Side-chain changes in a minibinder against a LysM/phospholipid-binding domain protein

The binder covers a face of the target made of β-strands, their flanking loops and the amino terminus, where hydrophobic side chains lie among charged ones. The target is a LysM/phospholipid-binding domain protein from unclassified Oxalobacteraceae, and the sequence may be one domain of it.

Target sequence: MRVISFRNDAGDQLVDWTSAAASTPDDIHRLEREMEQALVDLLQRRQLASADLVIAFDSGTATVTLAGPVADQTLREKIILSCGNVQGVCLVVDLLDVPPSMHSRLYTVRAGDTLSSIAVSVYGDASQYRRIFEANQPMLSDPAQVYPGLMLRLPA

Starting binder, 66 residues: PITFKEAIELFKEFLERKSKKSNGYGFKPDFDLDNEIDRSALKVYVKMKEKQGEKFSFTEEEKKLL

Folding the sequences together gives this model.
């Protein structure tokens, strides 16, 4: 089973969990359903959703589980990163089904990183920052929109 | 209808196929019913299969595990 770790303090804020410690189990389950719907809505806005996609969130383990058929590896990786780069998500369990393919390298942004500095480090060429940016659209809308803890896919 | 034991075996086969499709990249081969993440993954697999038209026959105790 493929499990990918994310920083839970980085990425989009979809549901505010700050009051969850005082909440009843029913309130926690309601927030979990809200998180799941927010993830669906996020993927729809990014044109990554399909009717066959199944998403579940467990707040106790801070885990998003993704299942269903996906057309290709690029789309699979974009779905995973969109859901994992969300505040409150520590783990993504990848049950998505794609044709056999090669995977992209994953990289977690560190303090002081820019896409250009990552491109120098990985490809030896700062101009390759555009390739990294395009590989992470639509999650990234701006090449300067990288923050510590954000996970990126690095094209080969 | 698919029983709980059969569902676990089908899920293990599904995980094995995913491992082959990714040449073993990131594959965790063991399913452990005592592992909370593994149980949650099985639950989602079942939900996916129900959405595709499969029927499952779990006892109330088995449903509580998921």
């Amino acid at each position: 089973m493929r499990v990918i770790s994310f920083r839970n303090d980085a990425g989009d804020q979809l549901v505010d969990w700050t009051s969850a410690a005082a909440s009843t189990p029913d309130d926690i389950h309601r927030l979990e359903r809200e998180m799941e719907q927010a993830l669906v809505d996020l993927l729809q806005r990014r044109q990554l959703a399909s009717a066959d996609l199944v998403i579940a969130f467990d707040s106790g383990t801070a885990t998003v589980t993704l299942a269903g058929p996906v057309a290709d590896q690029t789309l699979r990786e974009k779905i995973i990163l969109s859901c994992g780069n969300v505040q409150g998500v520590c783990l993504v369990v990848d049950l998505l089904d794609v044709p056999p393919s090669m995977h992209s390298r994953l990289y977690t942004v560190r303090a002081g990183d820019t896409l250009s500095s990552i491109a120098v480090s990985v490809y030896g060429d700062a101009s390759q920052y555009r390739r990294i940016f395009e590989a992470n659209q639509p999650m990234l809308s701006d090449p300067a929109q990288v923050y510590p803890g954000l996970m990126l896919r690095l094209p080969a | 209808p698919i029983t709980f034991k059969e569902a676990i075996e089908l899920f293990k086969e599904f995980l094995e196929r995913k491992s082959k499709k990714s040449n073993g990249y990131g594959f965790k081969p063991d399913f452990d019913l005592d592992n909370e993440i593994d149980r949650s993954a099985l639950k989602v697999y079942v939900k996916m299969k129900e959405k595709q038209g499969e029927k499952f026959s779990f006892t109330e105790e088995e449903k509580k595990l998921l």

All structures and binding outcomes here are computed, not measured. Each mutant is built from and compared with the template, the best design so far. Changed residues always belong to the binder.

Mutant 1. Tyrosine in place of Gly26, with valine in place of Ala41, seems to diminish predicted affinity greatly. Gly26 is a loop residue without steady contact, while Ala41, in helix 2, lies against target Met1. The mutant cannot be placed reliably on the target. Valine may crowd Met1, or the loop may need glycine's flexibility.

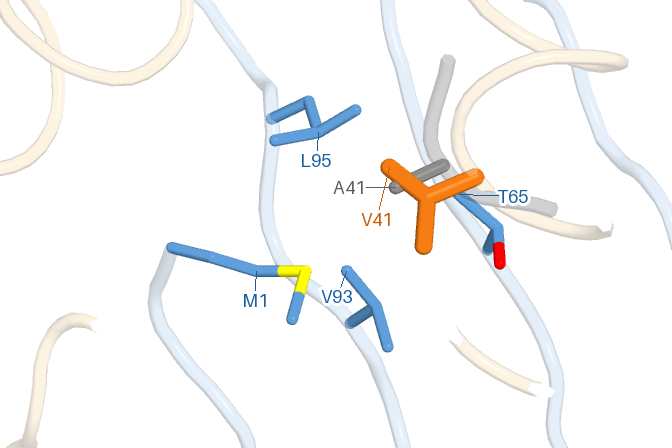
Valine in place of Ala41 near target Met1, Thr65, Val93 and Leu95, with the old side chain gray, the new one orange and target residues blue. Only one of the repeated predictions is pictured each time, with dashes for its possible hydrogen bonds; the text counts only contacts that most of the models share.

Mutant 2. Methionine in place of Lys18 and arginine in place of Lys21, both in helix 1: predicted binding improves greatly, and this becomes the template. Met18 still touches target Leu95 but gives up lysine's salt bridge to Asp94 and hydrogen bond to the Leu96 backbone. It also removes a positive charge beside target Arg76, which may outweigh those losses. Arg21 preserves the salt bridge to target Asp97 and the hydrogen bond to the Val98 backbone.

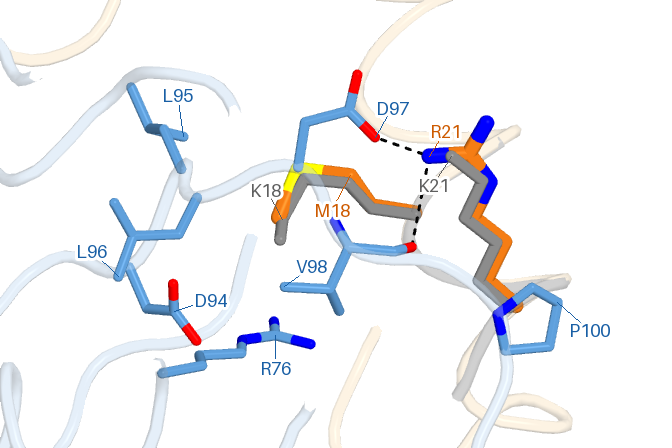
Methionine in place of Lys18 and arginine in place of Lys21, with target Arg76, Asp94, Leu95 and Asp97.

Mutant 3. Lysine in place of Glu36 and asparagine in place of Ala41, applied to helix 2, yield a much looser predicted binder. Glu36 touches target Thr61 near the like-charged Asp58, so lysine looks attractive, but no reliable complex emerges. A larger, polar side chain against target Met1 is a plausible cause.

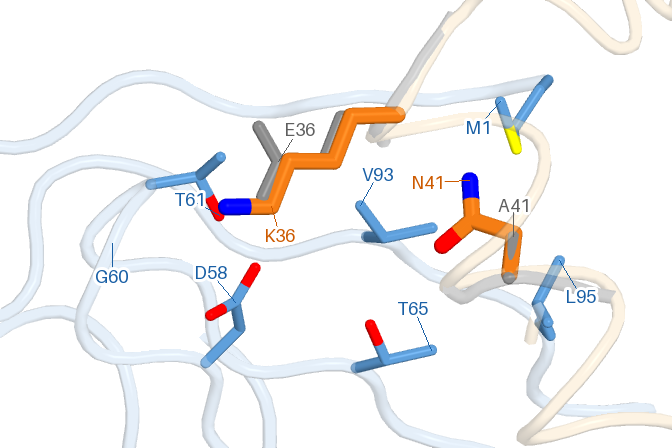
Lysine in place of Glu36 and asparagine in place of Ala41, laid onto the earlier pose, with target Met1, Asp58 and Thr61.

Mutant 4. According to the prediction, the variant with phenylalanine in place of Arg21 and glutamate in place of Lys28 binds far worse than the template. Phe21 rests on target Pro100 but cannot replace arginine's bonds to Asp97 and Val98. In the loop, Glu28 only grazes target Met1 and Arg2, and the backbone hydrogen bond to Met1 disappears.

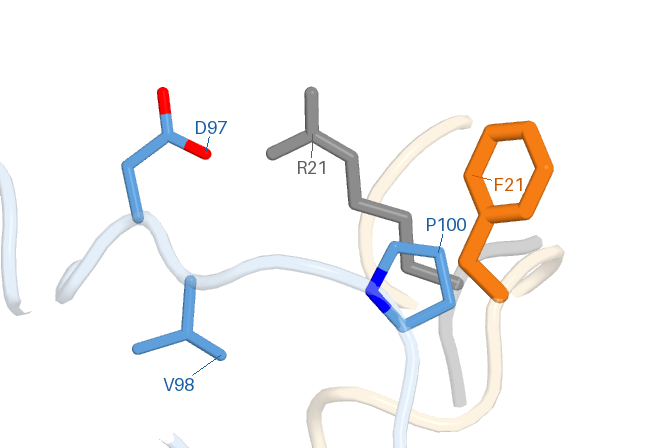
Phenylalanine in place of Arg21, with target Asp97, Val98 and Pro100.

Mutant 5. With lysine in place of Arg21 and tyrosine in place of Phe27, predicted binding outperforms the template, and both changes are carried forward. The restored lysine keeps the bonds to target Asp97 and Val98 and also touches Pro100. The loop's aromatic ring stays against target Met1 and Arg2, while its new hydroxyl allows a hydrogen bond to Arg76. Either change may contribute.

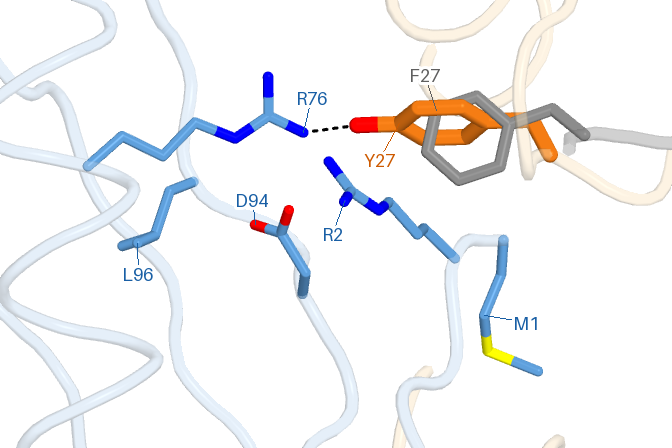
Tyrosine in place of Phe27, with target Met1, Arg2 and Arg76.

Mutant 6. The variant with tyrosine in place of Leu15 and glutamate in place of Ala41 shows much poorer predicted binding. Both positions leave target Met1, with Tyr15 in helix 1 meeting Leu95 and Glu41 meeting Val93. The binder shifts, and helix 2 loses contact with target Thr61, suggesting little room for larger residues around Met1.

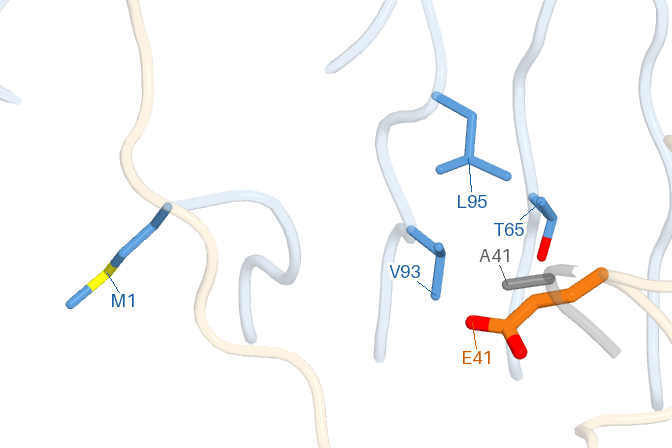
Glutamate in place of Ala41, with target Met1, Val93 and Leu95.

Mutant 7. Glutamate in place of both Lys28 and Met48 seems to diminish predicted affinity sharply. In the template, Lys28 holds target Met1, and Met48 in helix 2 covers Ala67 and Gly68. The mutant finds no dependable placement. That small nonpolar patch offers a carboxylate little compensation for shedding water, although Glu28 may share the blame.

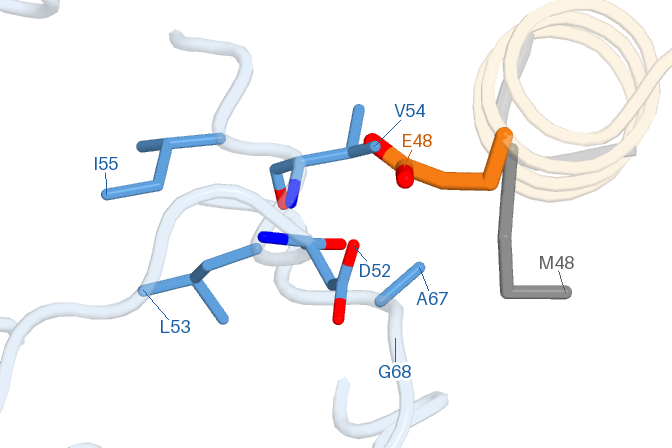
Glutamate in place of Met48, laid onto the earlier pose, with target Val54, Ala67 and Gly68.

Mutant 8. Tyrosine in place of Lys21 and serine in place of Val44: predicted binding deteriorates greatly. Like phenylalanine, Tyr21 touches target Pro100 without bonding to Asp97 or Val98. Ser44 in helix 2 still meets target Thr65 but offers less hydrophobic surface. The two aromatic results suggest that position 21 needs its positive charge.

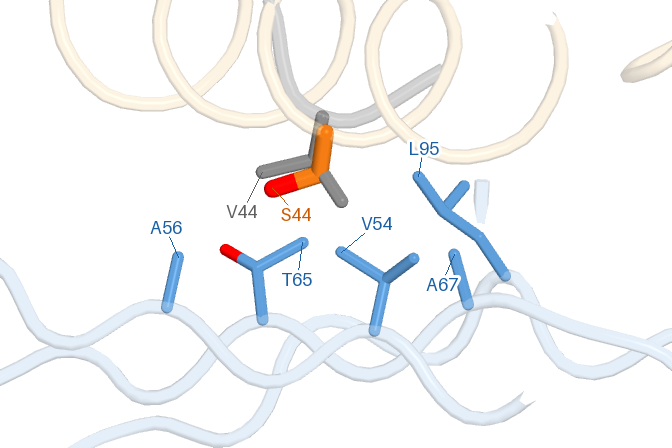
Serine in place of Val44, with target Val54, Thr65 and Ala67.

Mutant 9. Histidine in place of Tyr25 and serine in place of Asp38 yield a looser predicted binder. Loop position 25 leaves target His103 and instead bonds to Arg2 through its backbone, while Ser38 in helix 2 nearly loses Met1. Binder Tyr27 moves to target Val3, and the backbone bond from Lys28 to Met1 breaks. The rearranged loop apparently grips less well.

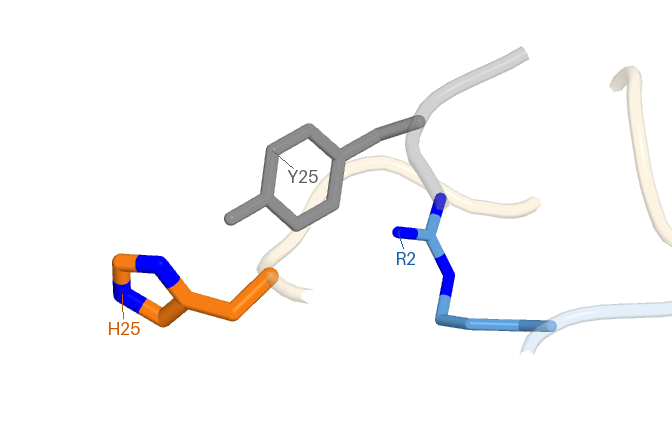
Histidine in place of Tyr25, with the old binder laid onto the new pose and target Arg2.

Mutant 10. According to the prediction, the variant with glutamate in place of Phe14 and valine in place of Tyr27 binds worse than the template. Position 14 in helix 1 exchanges hydrophobic contact with target Leu95 for probable repulsion from Asp97. The shorter Val27 scarcely reaches target Met1 and loses Arg2 and Arg76.

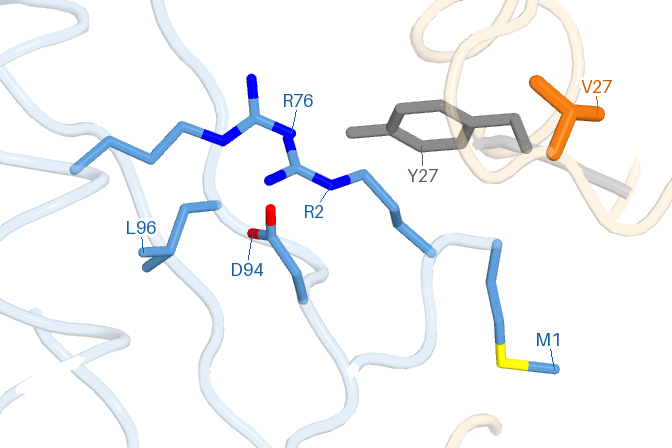
Valine in place of Tyr27, with target Met1, Arg2 and Arg76.

Mutant 11. With valine in place of Phe14 and methionine in place of Ile37, predicted binding falls far below the template's. Phe14 ordinarily covers target Leu95, and Ile37 in helix 2 lies on Thr61 and Thr63. No reliable complex forms in the model. Both replacements are hydrophobic, so size and shape probably matter at one site or both.

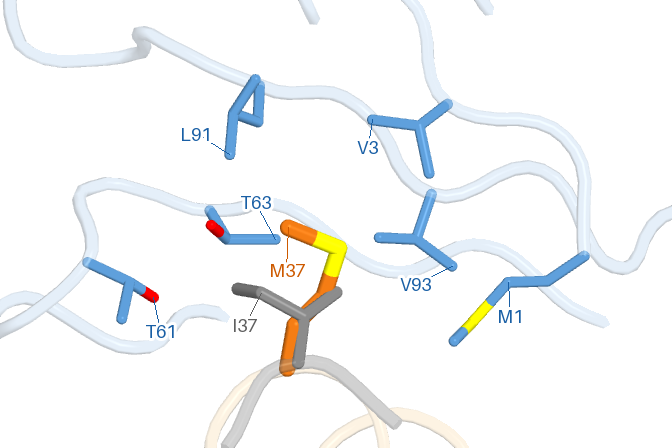
Methionine in place of Ile37, with target Thr61, Thr63 and Leu91.

Mutant 12. The variant with histidine in place of Met18 and tyrosine in place of Asp38 shows poorer predicted binding. His18 leaves target Asp97, touches Asp94 and Leu95, and bonds to the Asp94 and Leu96 backbones. Tyr38 keeps target Met1. Elsewhere, binder Phe11, Lys21 and Tyr27 lose contact with target Leu95, Pro100 and Met1, respectively, which the new hydrogen bonds apparently do not repay.

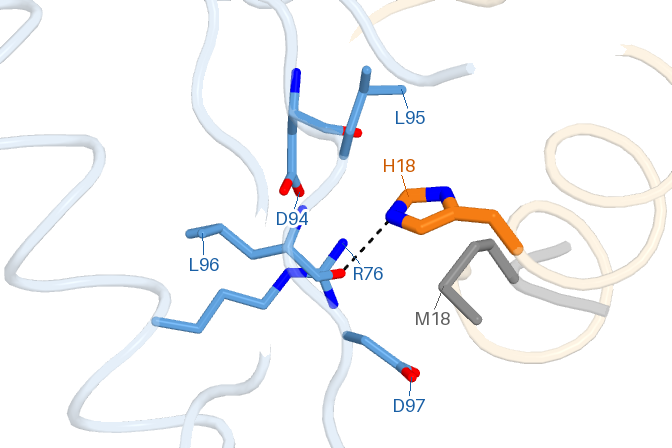
Histidine in place of Met18, with target Asp94, Leu95, Leu96 and Asp97.

Mutant 13. Asparagine in place of Ser40, with arginine in place of Lys47, seems to enhance predicted affinity, and this becomes the template. Asn40 reaches target Asp58, where serine has no steady contact, and Arg47 settles against Val54, which lysine only brushes. The longer side chains plausibly broaden the footprint of helix 2, though neither is tested alone.

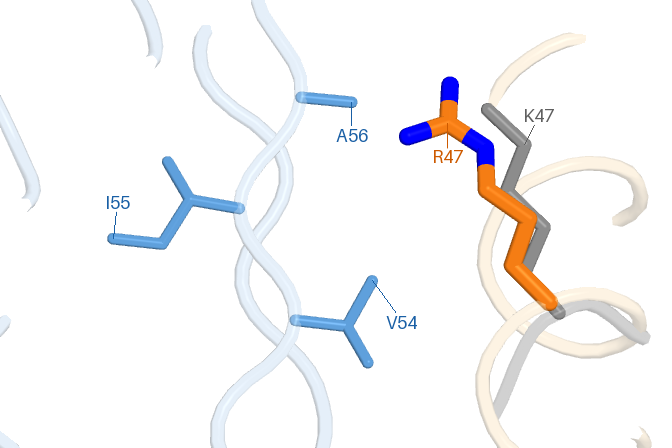
Arginine in place of Lys47, with target Val54, Ile55 and Ala56.

Mutant 14. Isoleucine in place of Tyr27 and arginine in place of Asn40: predicted binding deteriorates. Arg40 adds a salt bridge to target Asp58, but position 27 moves from Met1 to Arg2, and binder Lys21 loses its bond to the Val98 backbone. As with valine, removing the ring at 27 may be the costly step.

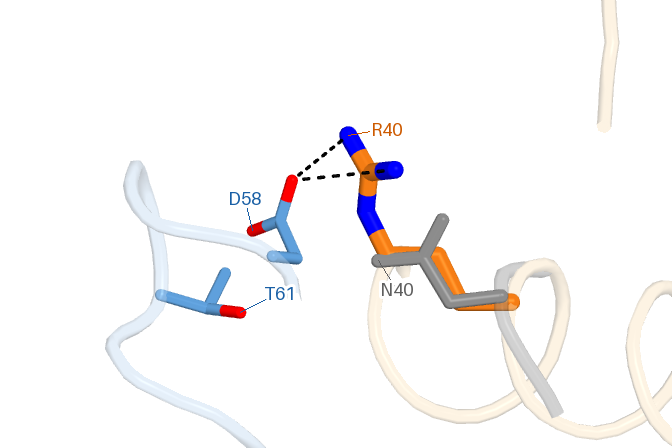
Arginine in place of Asn40, with target Asp58 and Thr61.

Mutant 15. Serine in place of Thr3 and asparagine in place of Ser22 yield a binder predicted to be about equivalent to the template, which is retained. Loop position 3 has no steady contact either way. Asn22 in helix 1 keeps serine's hydrogen bond to target His103 and adds one to Arg76, as does binder Tyr27. These bonds may merely replace bonds to water.

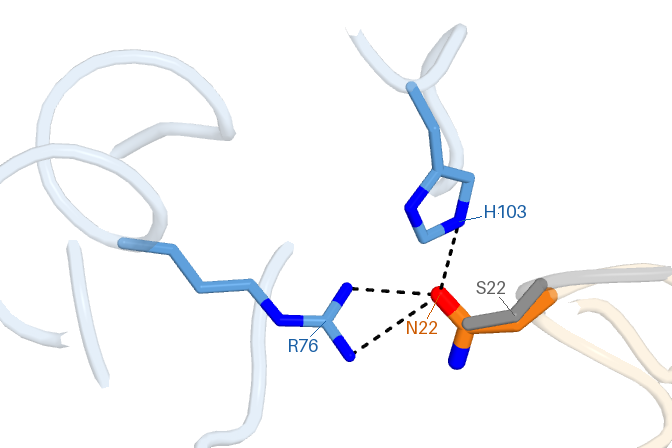
Asparagine in place of Ser22, with target Arg76 and His103.

Mutant 16. According to the prediction, the variant with asparagine in place of Ser22 and proline in place of Glu36 binds much like the template, which again stands. The bonds to target Arg76 recur. Pro36 keeps contact with target Thr61 and removes the like charge near Asp58, suggesting that this repulsion costs little.

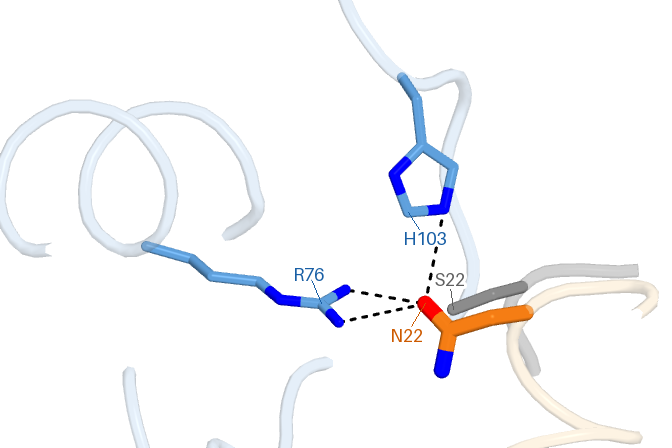
Asparagine in place of Ser22, with target Arg76 and His103.

Mutant 17. With isoleucine in place of Tyr27 and tyrosine in place of Ala41, predicted binding greatly underperforms the template. Both original residues touch target Met1, and the mutant has no trustworthy placement. Ile27 still permits a complex in mutant 14, so the bulky Tyr41 is the likelier cause.

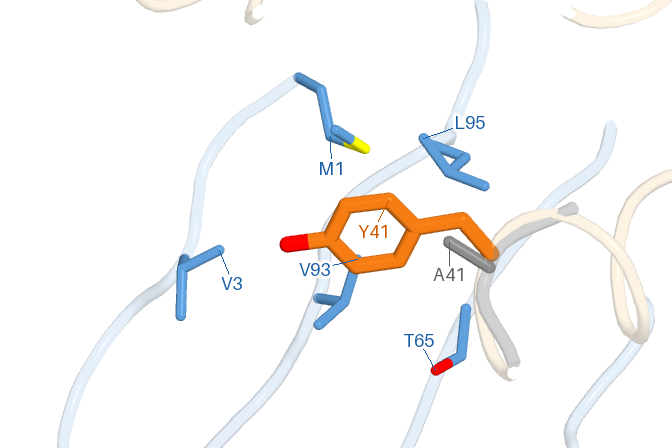
Tyrosine in place of Ala41, with target Met1, Val3, Val93 and Leu95.

Mutant 18. The variant with tryptophan in place of Phe11 and proline in place of Lys51 shows much poorer predicted binding. Trp11 in helix 1 stays on target Leu95. Pro51 loses lysine's hydrogen bonds to the target's Ala51 and Leu53 backbones and may distort helix 2, where Met48 slips off target Gly68. Binder Lys21 also loses its bond to target Val98.

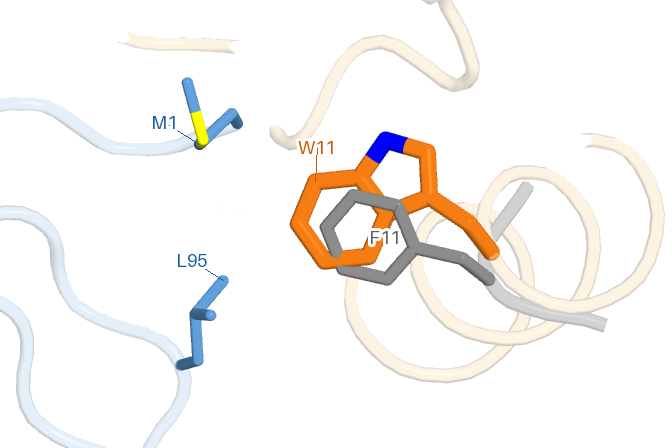
Tryptophan in place of Phe11, with target Met1 and Leu95.

Mutant 19. Lysine in place of Phe14, with glutamate in place of Gln52, seems to diminish predicted affinity greatly. Lys14 touches target Leu95, bonds to its backbone and pairs with Asp97, while binder Lys21 loses Asp97 and Pro100. The new salt bridge thus appears to displace an existing one. Glu52 in helix 2 loses only a faint contact with target Pro69.

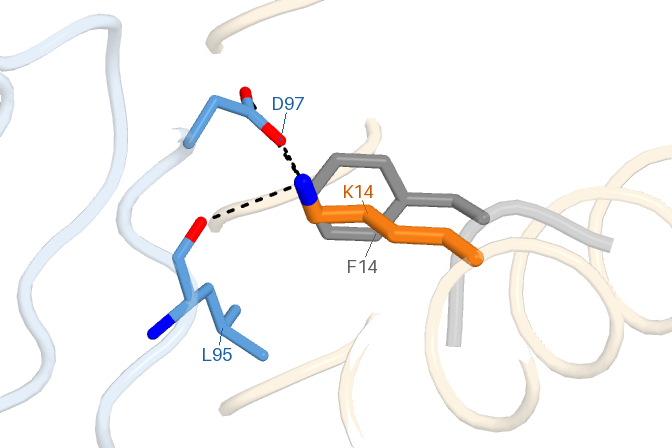
Lysine in place of Phe14, with target Leu95 and Asp97.

The best design is mutant 13, which is predicted to bind far better than the start, with a confidently modelled interface. It carries methionine in place of Lys18, tyrosine in place of Phe27, asparagine in place of Ser40 and arginine in place of Lys47.

Final sequence: PITFKEAIELFKEFLERMSKKSNGYGYKPDFDLDNEIDRNALKVYVRMKEKQGEKFSFTEEEKKLL

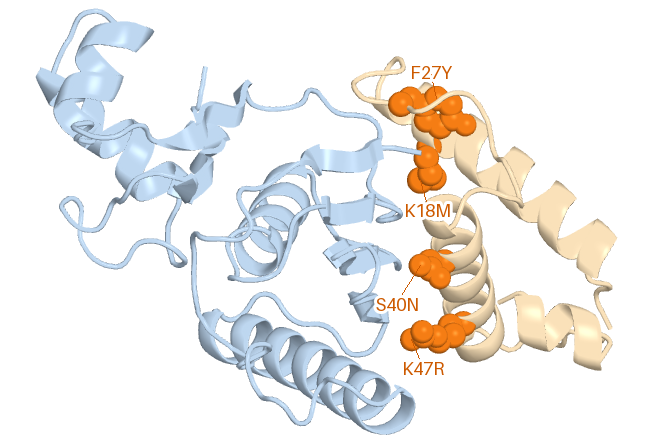
The final complex, with the target pale blue, the binder pale orange and side chains that differ from the start as orange spheres.

Because the changes come in pairs, preferences at single positions are inferences. On helix 1, the predictions favor phenylalanines at 11 and 14 over target Leu95, a neutral methionine at 18, and lysine or arginine at 21 for target Asp97 and the Val98 backbone. Around target Met1, they favor Leu15, aromatic rings at 25 and 27, the backbone bond of Lys28, Asp38 and a small Ala41. On helix 2, they favor hydrophobic Ile37, Val44 and Met48 along the target's strands, Asn40 and Arg47 reaching target Asp58 and Val54, and Lys51 bonded to the target's loop backbone.

Binder positions 3, 22 and 36 tolerate some variation. The predictions disfavor anything tried that is larger than alanine at 41, aromatics at 21, charged or smaller residues at 14, glutamate at 28 or 48, and proline at 51. They give no reason to add a hydrogen bond or salt bridge at the expense of established contacts.